The target was the ARID domain of AT-rich interactive domain-containing protein 4 from Arabidopsis thaliana. Its site comprised a helical face, the loop following it and part of a helix near the C-terminus, and the binder was an antibody Fv.

Target sequence: VCSEEEFLRDVMQFLLIRGHTRLVPPGGLAEFPDAVLNSKRLDLFNLYREVVSRGGFHVGNGINWKGQVFSKMRNHTLTNRMTGVGNTLKRHYETYLLEYEYAHD

Starting Fv: VH: EVQLVQSGAEVKKPGESLKISCKGSGYDMTTNYTGWVRQMPGKGLEWMGMILIKYSASRYSPSFQGQVTISADKSITTAYLQWSSLKASDTAMYYCARIDFFGTELKESPWGQGTLVTVSS VL: DIVMTQTPLSSPVTLGQPASISCRSSQSLLYNDGNTFLSWLQQRPGQPPRLLIYKASDRLSGVPDRFSGSGAGTDFTLKISRVEAEDVGVYYCMQNYSPNLTFGGGTKVEIK

This is the structural model for those sequences.
Amino acid sequence: VCSEEEFLRDVMQFLLIRGHTRLVPPGGLAEFPDAVLNSKRLDLFNLYREVVSRGGFHVGNGINWKGQVFSKMRNHTLTNRMTGVGNTLKRHYETYLLEYEYAHD
Amino acid sequence: EVQLVQSGAEVKKPGESLKISCKGSGYDMTTNYTGWVRQMPGKGLEWMGMILIKYSASRYSPSFQGQVTISADKSITTAYLQWSSLKASDTAMYYCARIDFFGTELKESPWGQGTLVTVSS
Amino acid sequence: DIVMTQTPLSSPVTLGQPASISCRSSQSLLYNDGNTFLSWLQQRPGQPPRLLIYKASDRLSGVPDRFSGSGAGTDFTLKISRVEAEDVGVYYCMQNYSPNLTFGGGTKVEIK
Repeated sequence: VCSEEEFLRDVMQFLLIRGHTRLVPPGGLAEFPDAVLNSKRLDLFNLYREVVSRGGFHVGNGINWKGQVFSKMRNHTLTNRMTGVGNTLKRHYETYLLEYEYAHD
Repeated sequence: EVQLVQSGAEVKKPGESLKISCKGSGYDMTTNYTGWVRQMPGKGLEWMGMILIKYSASRYSPSFQGQVTISADKSITTAYLQWSSLKASDTAMYYCARIDFFGTELKESPWGQGTLVTVSS
Repeated sequence: DIVMTQTPLSSPVTLGQPASISCRSSQSLLYNDGNTFLSWLQQRPGQPPRLLIYKASDRLSGVPDRFSGSGAGTDFTLKISRVEAEDVGVYYCMQNYSPNLTFGGGTKVEIK
């Protein structure tokens, strides 16, 4: 998948066929995902890319979730006071991207 | 041109198996939903389910869950609808169609020409 | 399941006169962004269905402008402003709000 729009469409279609209807609102790409971090729609594109480039979700805490993943996301702020942002990102990844990652192994 | 082409008509007896096909061309069939719709003689349209070929992932209408198998061969961009044991009540026209759920501007939404399945003793 | 109820069952019309077909859904098909996930299909005699209208009112490319869709929420209408001989067939509403698609029972449009 070469563009963010193509990626998000692919993820939406995958989630819908797999039965995760609550994650894919009928409003399509403009409303996906229905999750917010630091007052911005969750950046699934960069979240996925940075995790996959580092070996995938199973690597766990071998990935620097705050310093290397979060720092590349549109959700990142320089004054970040989010305790546990790494765990927050892991949970979002599990919700939206983990099955998708496994389907692309 | 964008199209879906289905396999030819079938005449079968109860208890026989059957696999009918739907081949897409002119678009990337593998990254689009392909749905199956039944139309019993003189009746309306019934949703059976769909497949997303890229992921070999199918989703069934509750009414057809366990009754049919929806599958695909990605290498030839073909979806299948399959029965392990036909019943006379399976006599119907079966259509495949490209389905969209995301409200993008559609320029093409093809339906296959249909496959008539007749099951009689 | 979202139940789709279509009326009338049959709509005989005089050539050149309007036809109006109603469809009611058992729940709203409107999402918060204003999109309505209701489609209209046409099935001419001996032919497969084809899509005419999506998102309640958007005509597919190549569909004549005499076809118009309207409605929101649960009540929808397909209008043919001036019926032509080629418009004979059965019209179905279909919801794609849910991945478990459902269809109305169909309305047969025929020439008196």

All structures and binding outcomes described here were computed, and none was measured. Antibody residues are marked HC (heavy chain) or LC (light chain) and numbered sequentially along each chain; unmarked residues belong to the target.

In the starting model, the heavy chain covered the hydrophobic Leu16 and Ile17 and formed hydrogen bonds with Arg9, Asp10, Gln13 and His104. The light chain lay mainly against the loop around Pro26. Each design was made from, and compared with, the best so far, termed the parent.

The first design changed LC Tyr97 to Leu in CDR-L3, and the predicted effect was negative. The tyrosine had rested against Pro26, which leucine only grazed, and LC Tyr31 lost contact with Gly27 and Glu31. Aromatic rings stack well on proline, which may have mattered in this parent.

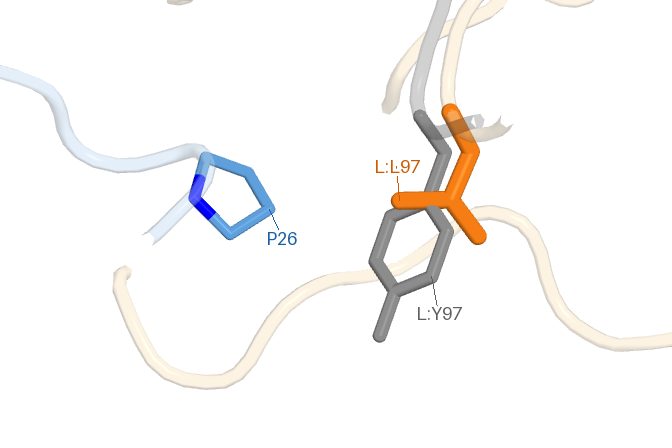
LC Tyr97 to Leu beside Pro26, with the old side chain gray, the new one orange and target residues blue. Here and below, any dashes link polar atoms that lie close in one sampled model; the description keeps to bonds found in a majority of the models.

Replacements of HC Lys54 to Asn, HC Tyr55 to Thr and LC Phe37 to Ile were together expected to reduce affinity greatly. The complex could no longer be modelled reliably. The lysine had formed a salt bridge with Asp10, the tyrosine had hydrogen-bonded to Asp10 and His104, and the phenylalanine had covered Pro26, but no single loss could be blamed.

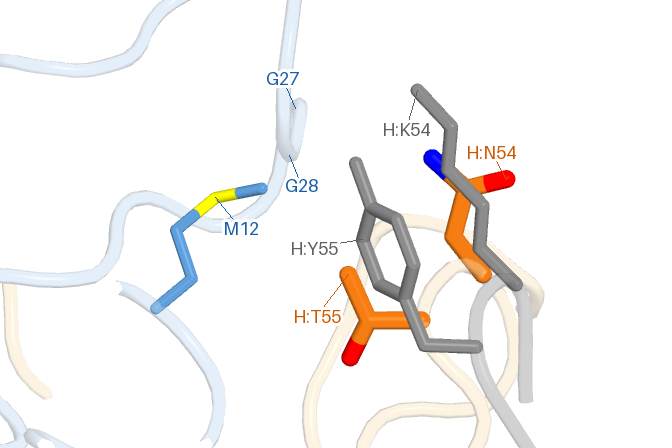
HC Tyr55 to Thr and HC Lys54 to Asn, with the parent superposed on the new pose and Met12, Gly27 and Gly28 drawn.

In CDR-H2, HC Arg59 to Gln was expected to hurt. Arginine had lain against Ile17, whereas glutamine only brushed the stretch from Leu16 to Gly19, and the Fv sat differently. The long arginine side chain may have helped to set its orientation.

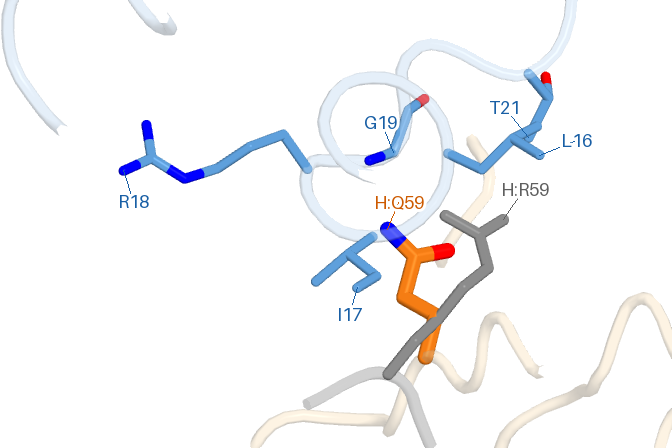
HC Arg59 to Gln with Leu16, Ile17, Arg18, Gly19 and Thr21.

For HC Leu52 to Phe, also in CDR-H2, the predicted effect was strongly negative. Leucine had fitted against Gln13 and Ile17, and without it no dependable binding arrangement emerged. The space may have been specific to leucine's shape.

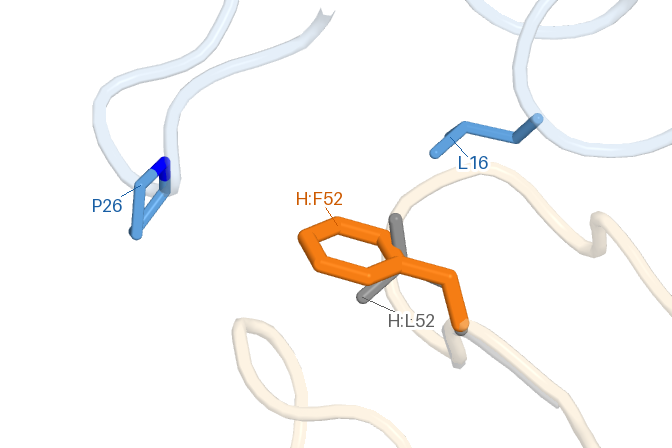
HC Leu52 to Phe, with the parent superposed on the new pose and Leu16 and Pro26 drawn.

Changing HC Leu52 to Met was expected to hurt severely. The placement of the Fv was again uncertain. Since a flexible chain served no better than a ring, the position seemed to need leucine's branched shape as well as hydrophobicity.

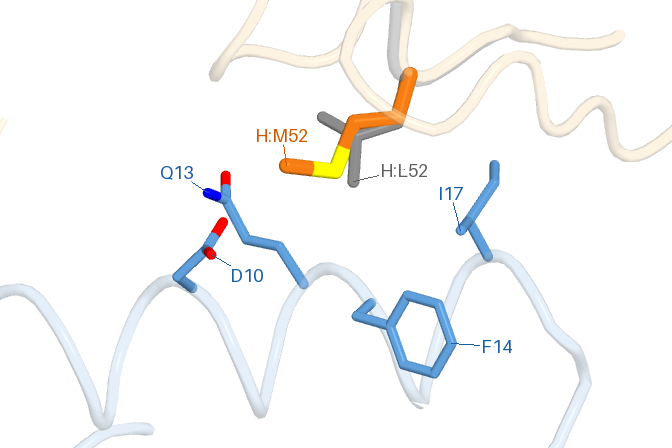
HC Leu52 to Met with Asp10, Gln13, Phe14 and Ile17.

HC Thr31 to Ile, in CDR-H1, left predicted affinity about the same and was not adopted. This position bonded to Arg9 and Gln13 through its backbone, which either residue could supply.

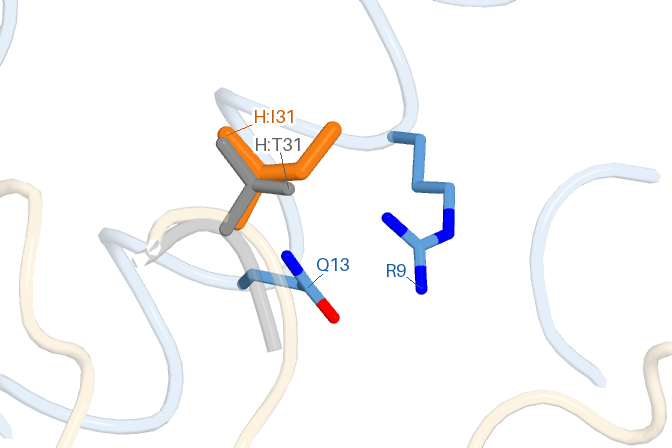
HC Thr31 to Ile beside Arg9 and Gln13.

The predicted effect of HC Ala57 to Glu, in CDR-H2, was probably negative. Glutamate kept the contact with Ile17 and added a salt bridge to Arg18, but HC Tyr33 drew away from Leu16 and HC Phe102 from Gly28. The new ion pair, and new light-chain hydrogen bonds, may not have repaid the disturbed packing.

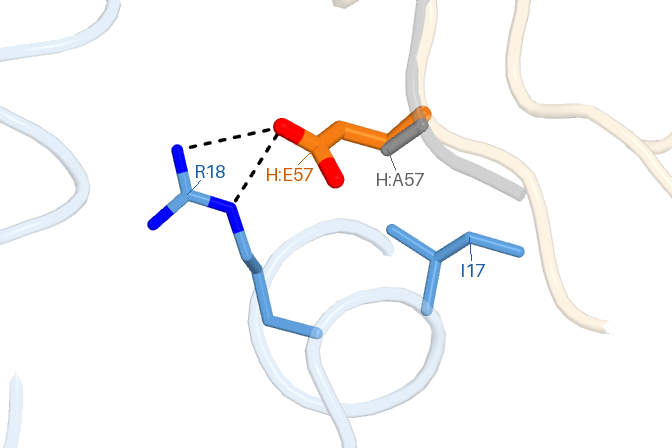
HC Ala57 to Glu beside Ile17 and Arg18.

The next design combined HC Thr31 to Ile, HC Tyr33 to Phe and HC Thr104 to Glu, and was expected to enhance affinity. It became the parent. In CDR-H1, HC Phe33 gave up the tyrosine's hydrogen bond to the Gln13 backbone but stayed against Gln13, Leu16 and Ile17. In CDR-H3, HC Glu104 paired with the positively charged Arg9, where threonine had made no lasting contact, and HC Phe102 gained a backbone hydrogen bond with Gly28. This design alone could not apportion the credit.

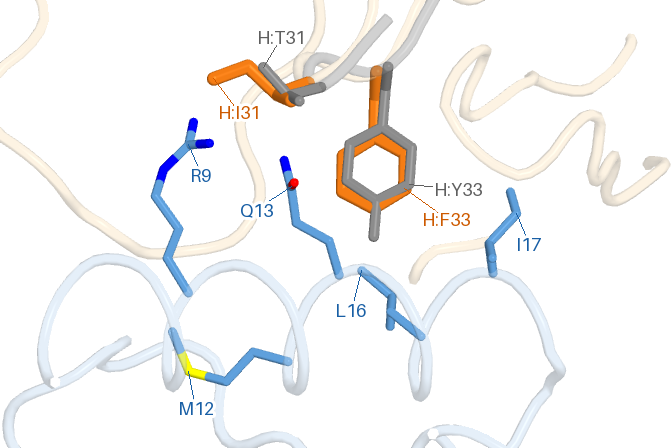
HC Tyr33 to Phe and HC Thr31 to Ile with Arg9, Met12, Gln13, Leu16 and Ile17.

Within CDR-H3, HC Phe101 to Leu was expected to reduce affinity. Leucine still reached Leu16, but HC Phe33 no longer did, HC Arg59 left Ile17, and HC Asn32 lost its hydrogen bond to Arg9. The cost therefore appeared to be indirect.

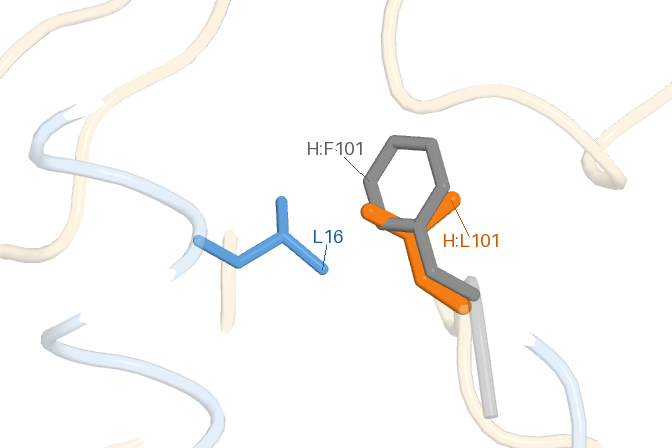
HC Phe101 to Leu beside Leu16.

LC Ala56 to Leu, in CDR-L2, had a positive predicted effect and was carried forward. Neither residue touched the target consistently, and the backbone bond between HC Phe102 and Gly28 disappeared, so the contacts did not explain the gain.

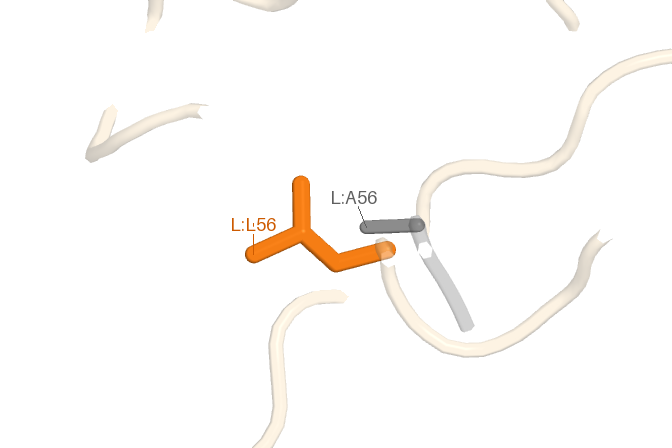
LC Ala56 to Leu, with no target residue near enough to draw.

Changing HC Phe101 to Pro was expected to help slightly, and this design became the parent. Proline retained the contact with Leu16, and HC Glu104 gained a hydrogen bond to the Leu29 backbone, although HC Ile31 and HC Asn32 lost theirs to Arg9. Given the result with leucine, proline's restraint of the loop backbone was a likelier cause than smaller size.

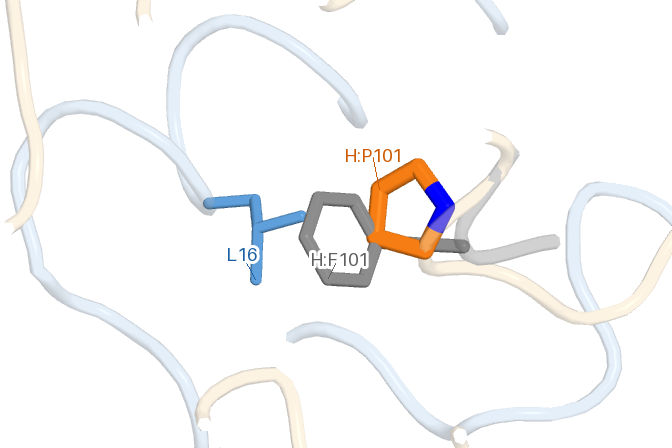
HC Phe101 to Pro beside Leu16.

A CDR-L3 design combining LC Asn96 to Thr, LC Tyr97 to Leu and LC Ser98 to Thr was predicted to be neutral, and the parent stood. LC Leu97 took over the packing against Pro26, LC Thr96 just reached that residue, and LC Thr98, like the serine, made no stable contact.

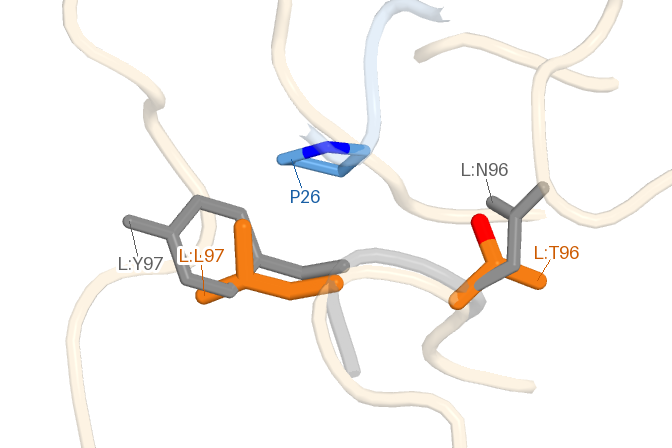
LC Tyr97 to Leu and LC Asn96 to Thr beside Pro26.

Tested alone in this parent, LC Tyr97 to Leu made no appreciable difference to predicted affinity. Leucine now sat against Pro26, which it had scarcely reached in the first design. The cost of this replacement thus seemed to depend on the surrounding interface.

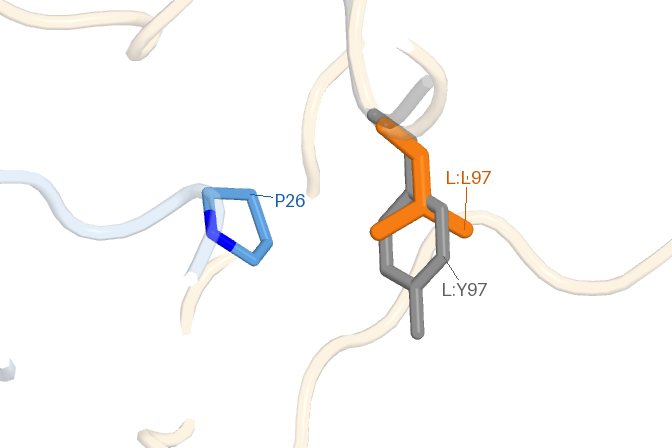
LC Tyr97 to Leu beside Pro26.

LC Asn96 to Thr by itself was expected neither to help nor to hurt. Threonine added only a glancing contact with Pro26. HC Glu104 lost its bond to the Leu29 backbone, suggesting that this bond was dispensable.

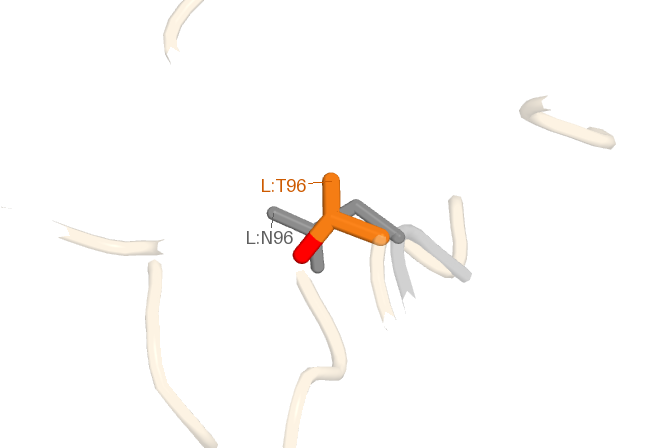
LC Asn96 to Thr, with no target residue near enough to draw.

For LC Phe37 to Thr, in CDR-L1, the predicted effect was negative. The ring had covered Pro26 and Gly27, whereas threonine made no persistent contact. LC Tyr31 picked up Gly27 but left Pro25, and apparently could not make up for the missing aromatic surface.

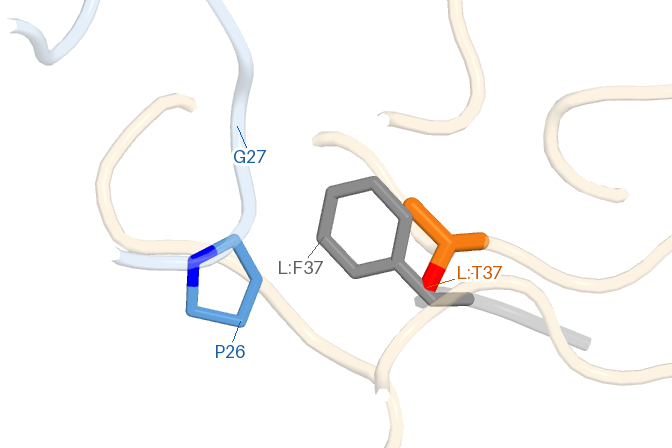
LC Phe37 to Thr with Pro26 and Gly27.

Together, HC Thr30 to Ala, LC Asp33 to Glu and LC Tyr97 to Leu had a neutral predicted effect and were not kept. The CDR-H1 position stayed off the target, and leucine again met Pro26. In CDR-L1, the aspartate had touched the like-charged Glu31 and the glutamate did not, so any relief of repulsion brought no evident net gain.

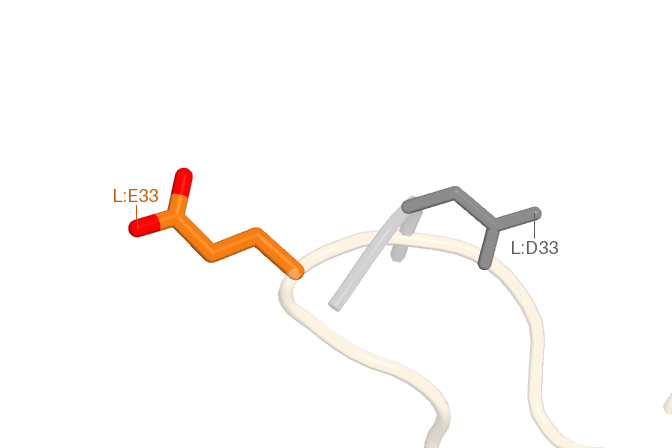
LC Asp33 to Glu, with the parent superposed on the new pose and no target residue near enough to draw.

Reverting HC Phe33 to Tyr was expected to reduce affinity greatly. The hydrogen bond to the Gln13 backbone returned, but the ring left Leu16, HC Arg59 left Ile17, and the salt bridge between HC Glu104 and Arg9 broke. Accommodating the hydroxyl probably displaced the ring and its neighbours from this largely hydrophobic patch. The reversion isolated HC Phe33 as important to the parent.

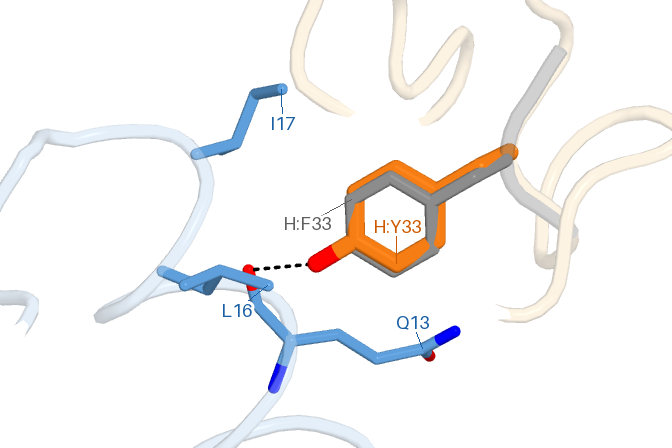
HC Phe33 to Tyr with Gln13, Leu16 and Ile17.

Reverting HC Ile31 to Thr left predicted affinity essentially unchanged, and isoleucine stayed. The backbone bond to Gln13 persisted, again suggesting that the side chain mattered little.

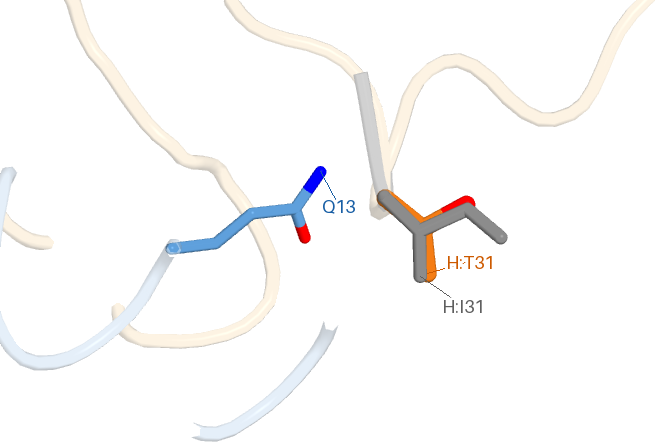
HC Ile31 to Thr beside Gln13.

The predicted effect of LC Asp33 to Tyr was neutral, and the parent was retained. Tyrosine lay against Glu31 without the aspartate's like charge, which implied that this repulsion had cost little.

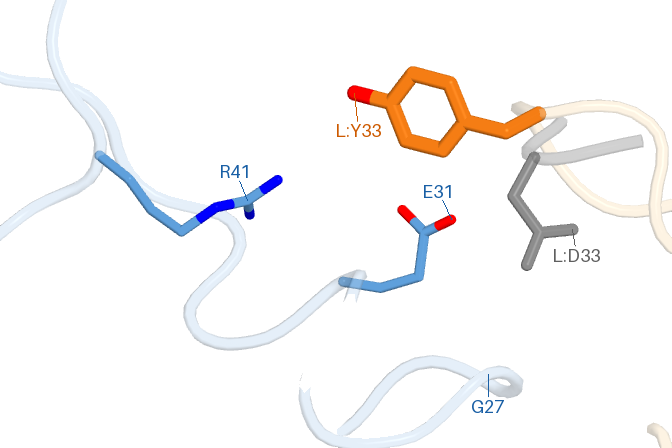
LC Asp33 to Tyr with Gly27, Glu31 and Arg41.

The best design overall carried HC Thr31 to Ile, HC Tyr33 to Phe, HC Phe101 to Pro, HC Thr104 to Glu and LC Ala56 to Leu. Its interface was modelled with confidence, and it was predicted to bind far better than the starting Fv.

Final Fv: VH: EVQLVQSGAEVKKPGESLKISCKGSGYDMTINFTGWVRQMPGKGLEWMGMILIKYSASRYSPSFQGQVTISADKSITTAYLQWSSLKASDTAMYYCARIDPFGEELKESPWGQGTLVTVSS VL: DIVMTQTPLSSPVTLGQPASISCRSSQSLLYNDGNTFLSWLQQRPGQPPRLLIYKLSDRLSGVPDRFSGSGAGTDFTLKISRVEAEDVGVYYCMQNYSPNLTFGGGTKVEIK

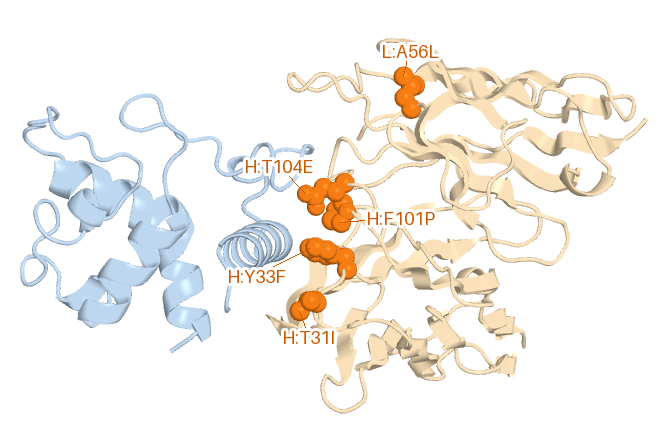
The whole final complex, with the target pale blue, the Fv pale orange and side chains differing from the start as orange spheres.

Above all, the predictions favored closely fitted nonpolar side chains over Gln13, Leu16 and Ile17. HC Phe33 and HC Leu52 were central, supported by the long chain of HC Arg59, and HC Pro101 held a slight advantage over phenylalanine. On the target loop, they favored the ring of LC Phe37 over Pro26 and Gly27, while LC Tyr97 could give way to leucine in the later parent. At the polar edge, the best models paired HC Glu104 with Arg9, HC Lys54 with Asp10, and HC Tyr55 with Asp10 and His104, although none of these was tested singly. LC Leu56 was favored for reasons the contacts did not reveal.

The replacements to avoid, by these predictions, were those that added a hydroxyl to HC Phe33, reshaped HC Leu52, shortened HC Arg59, put leucine at HC position 101 or removed the ring of LC Phe37, and probably glutamate at HC position 57. An extra hydrogen bond or salt bridge was not expected to help when it came at the expense of packing around Leu16 and Ile17.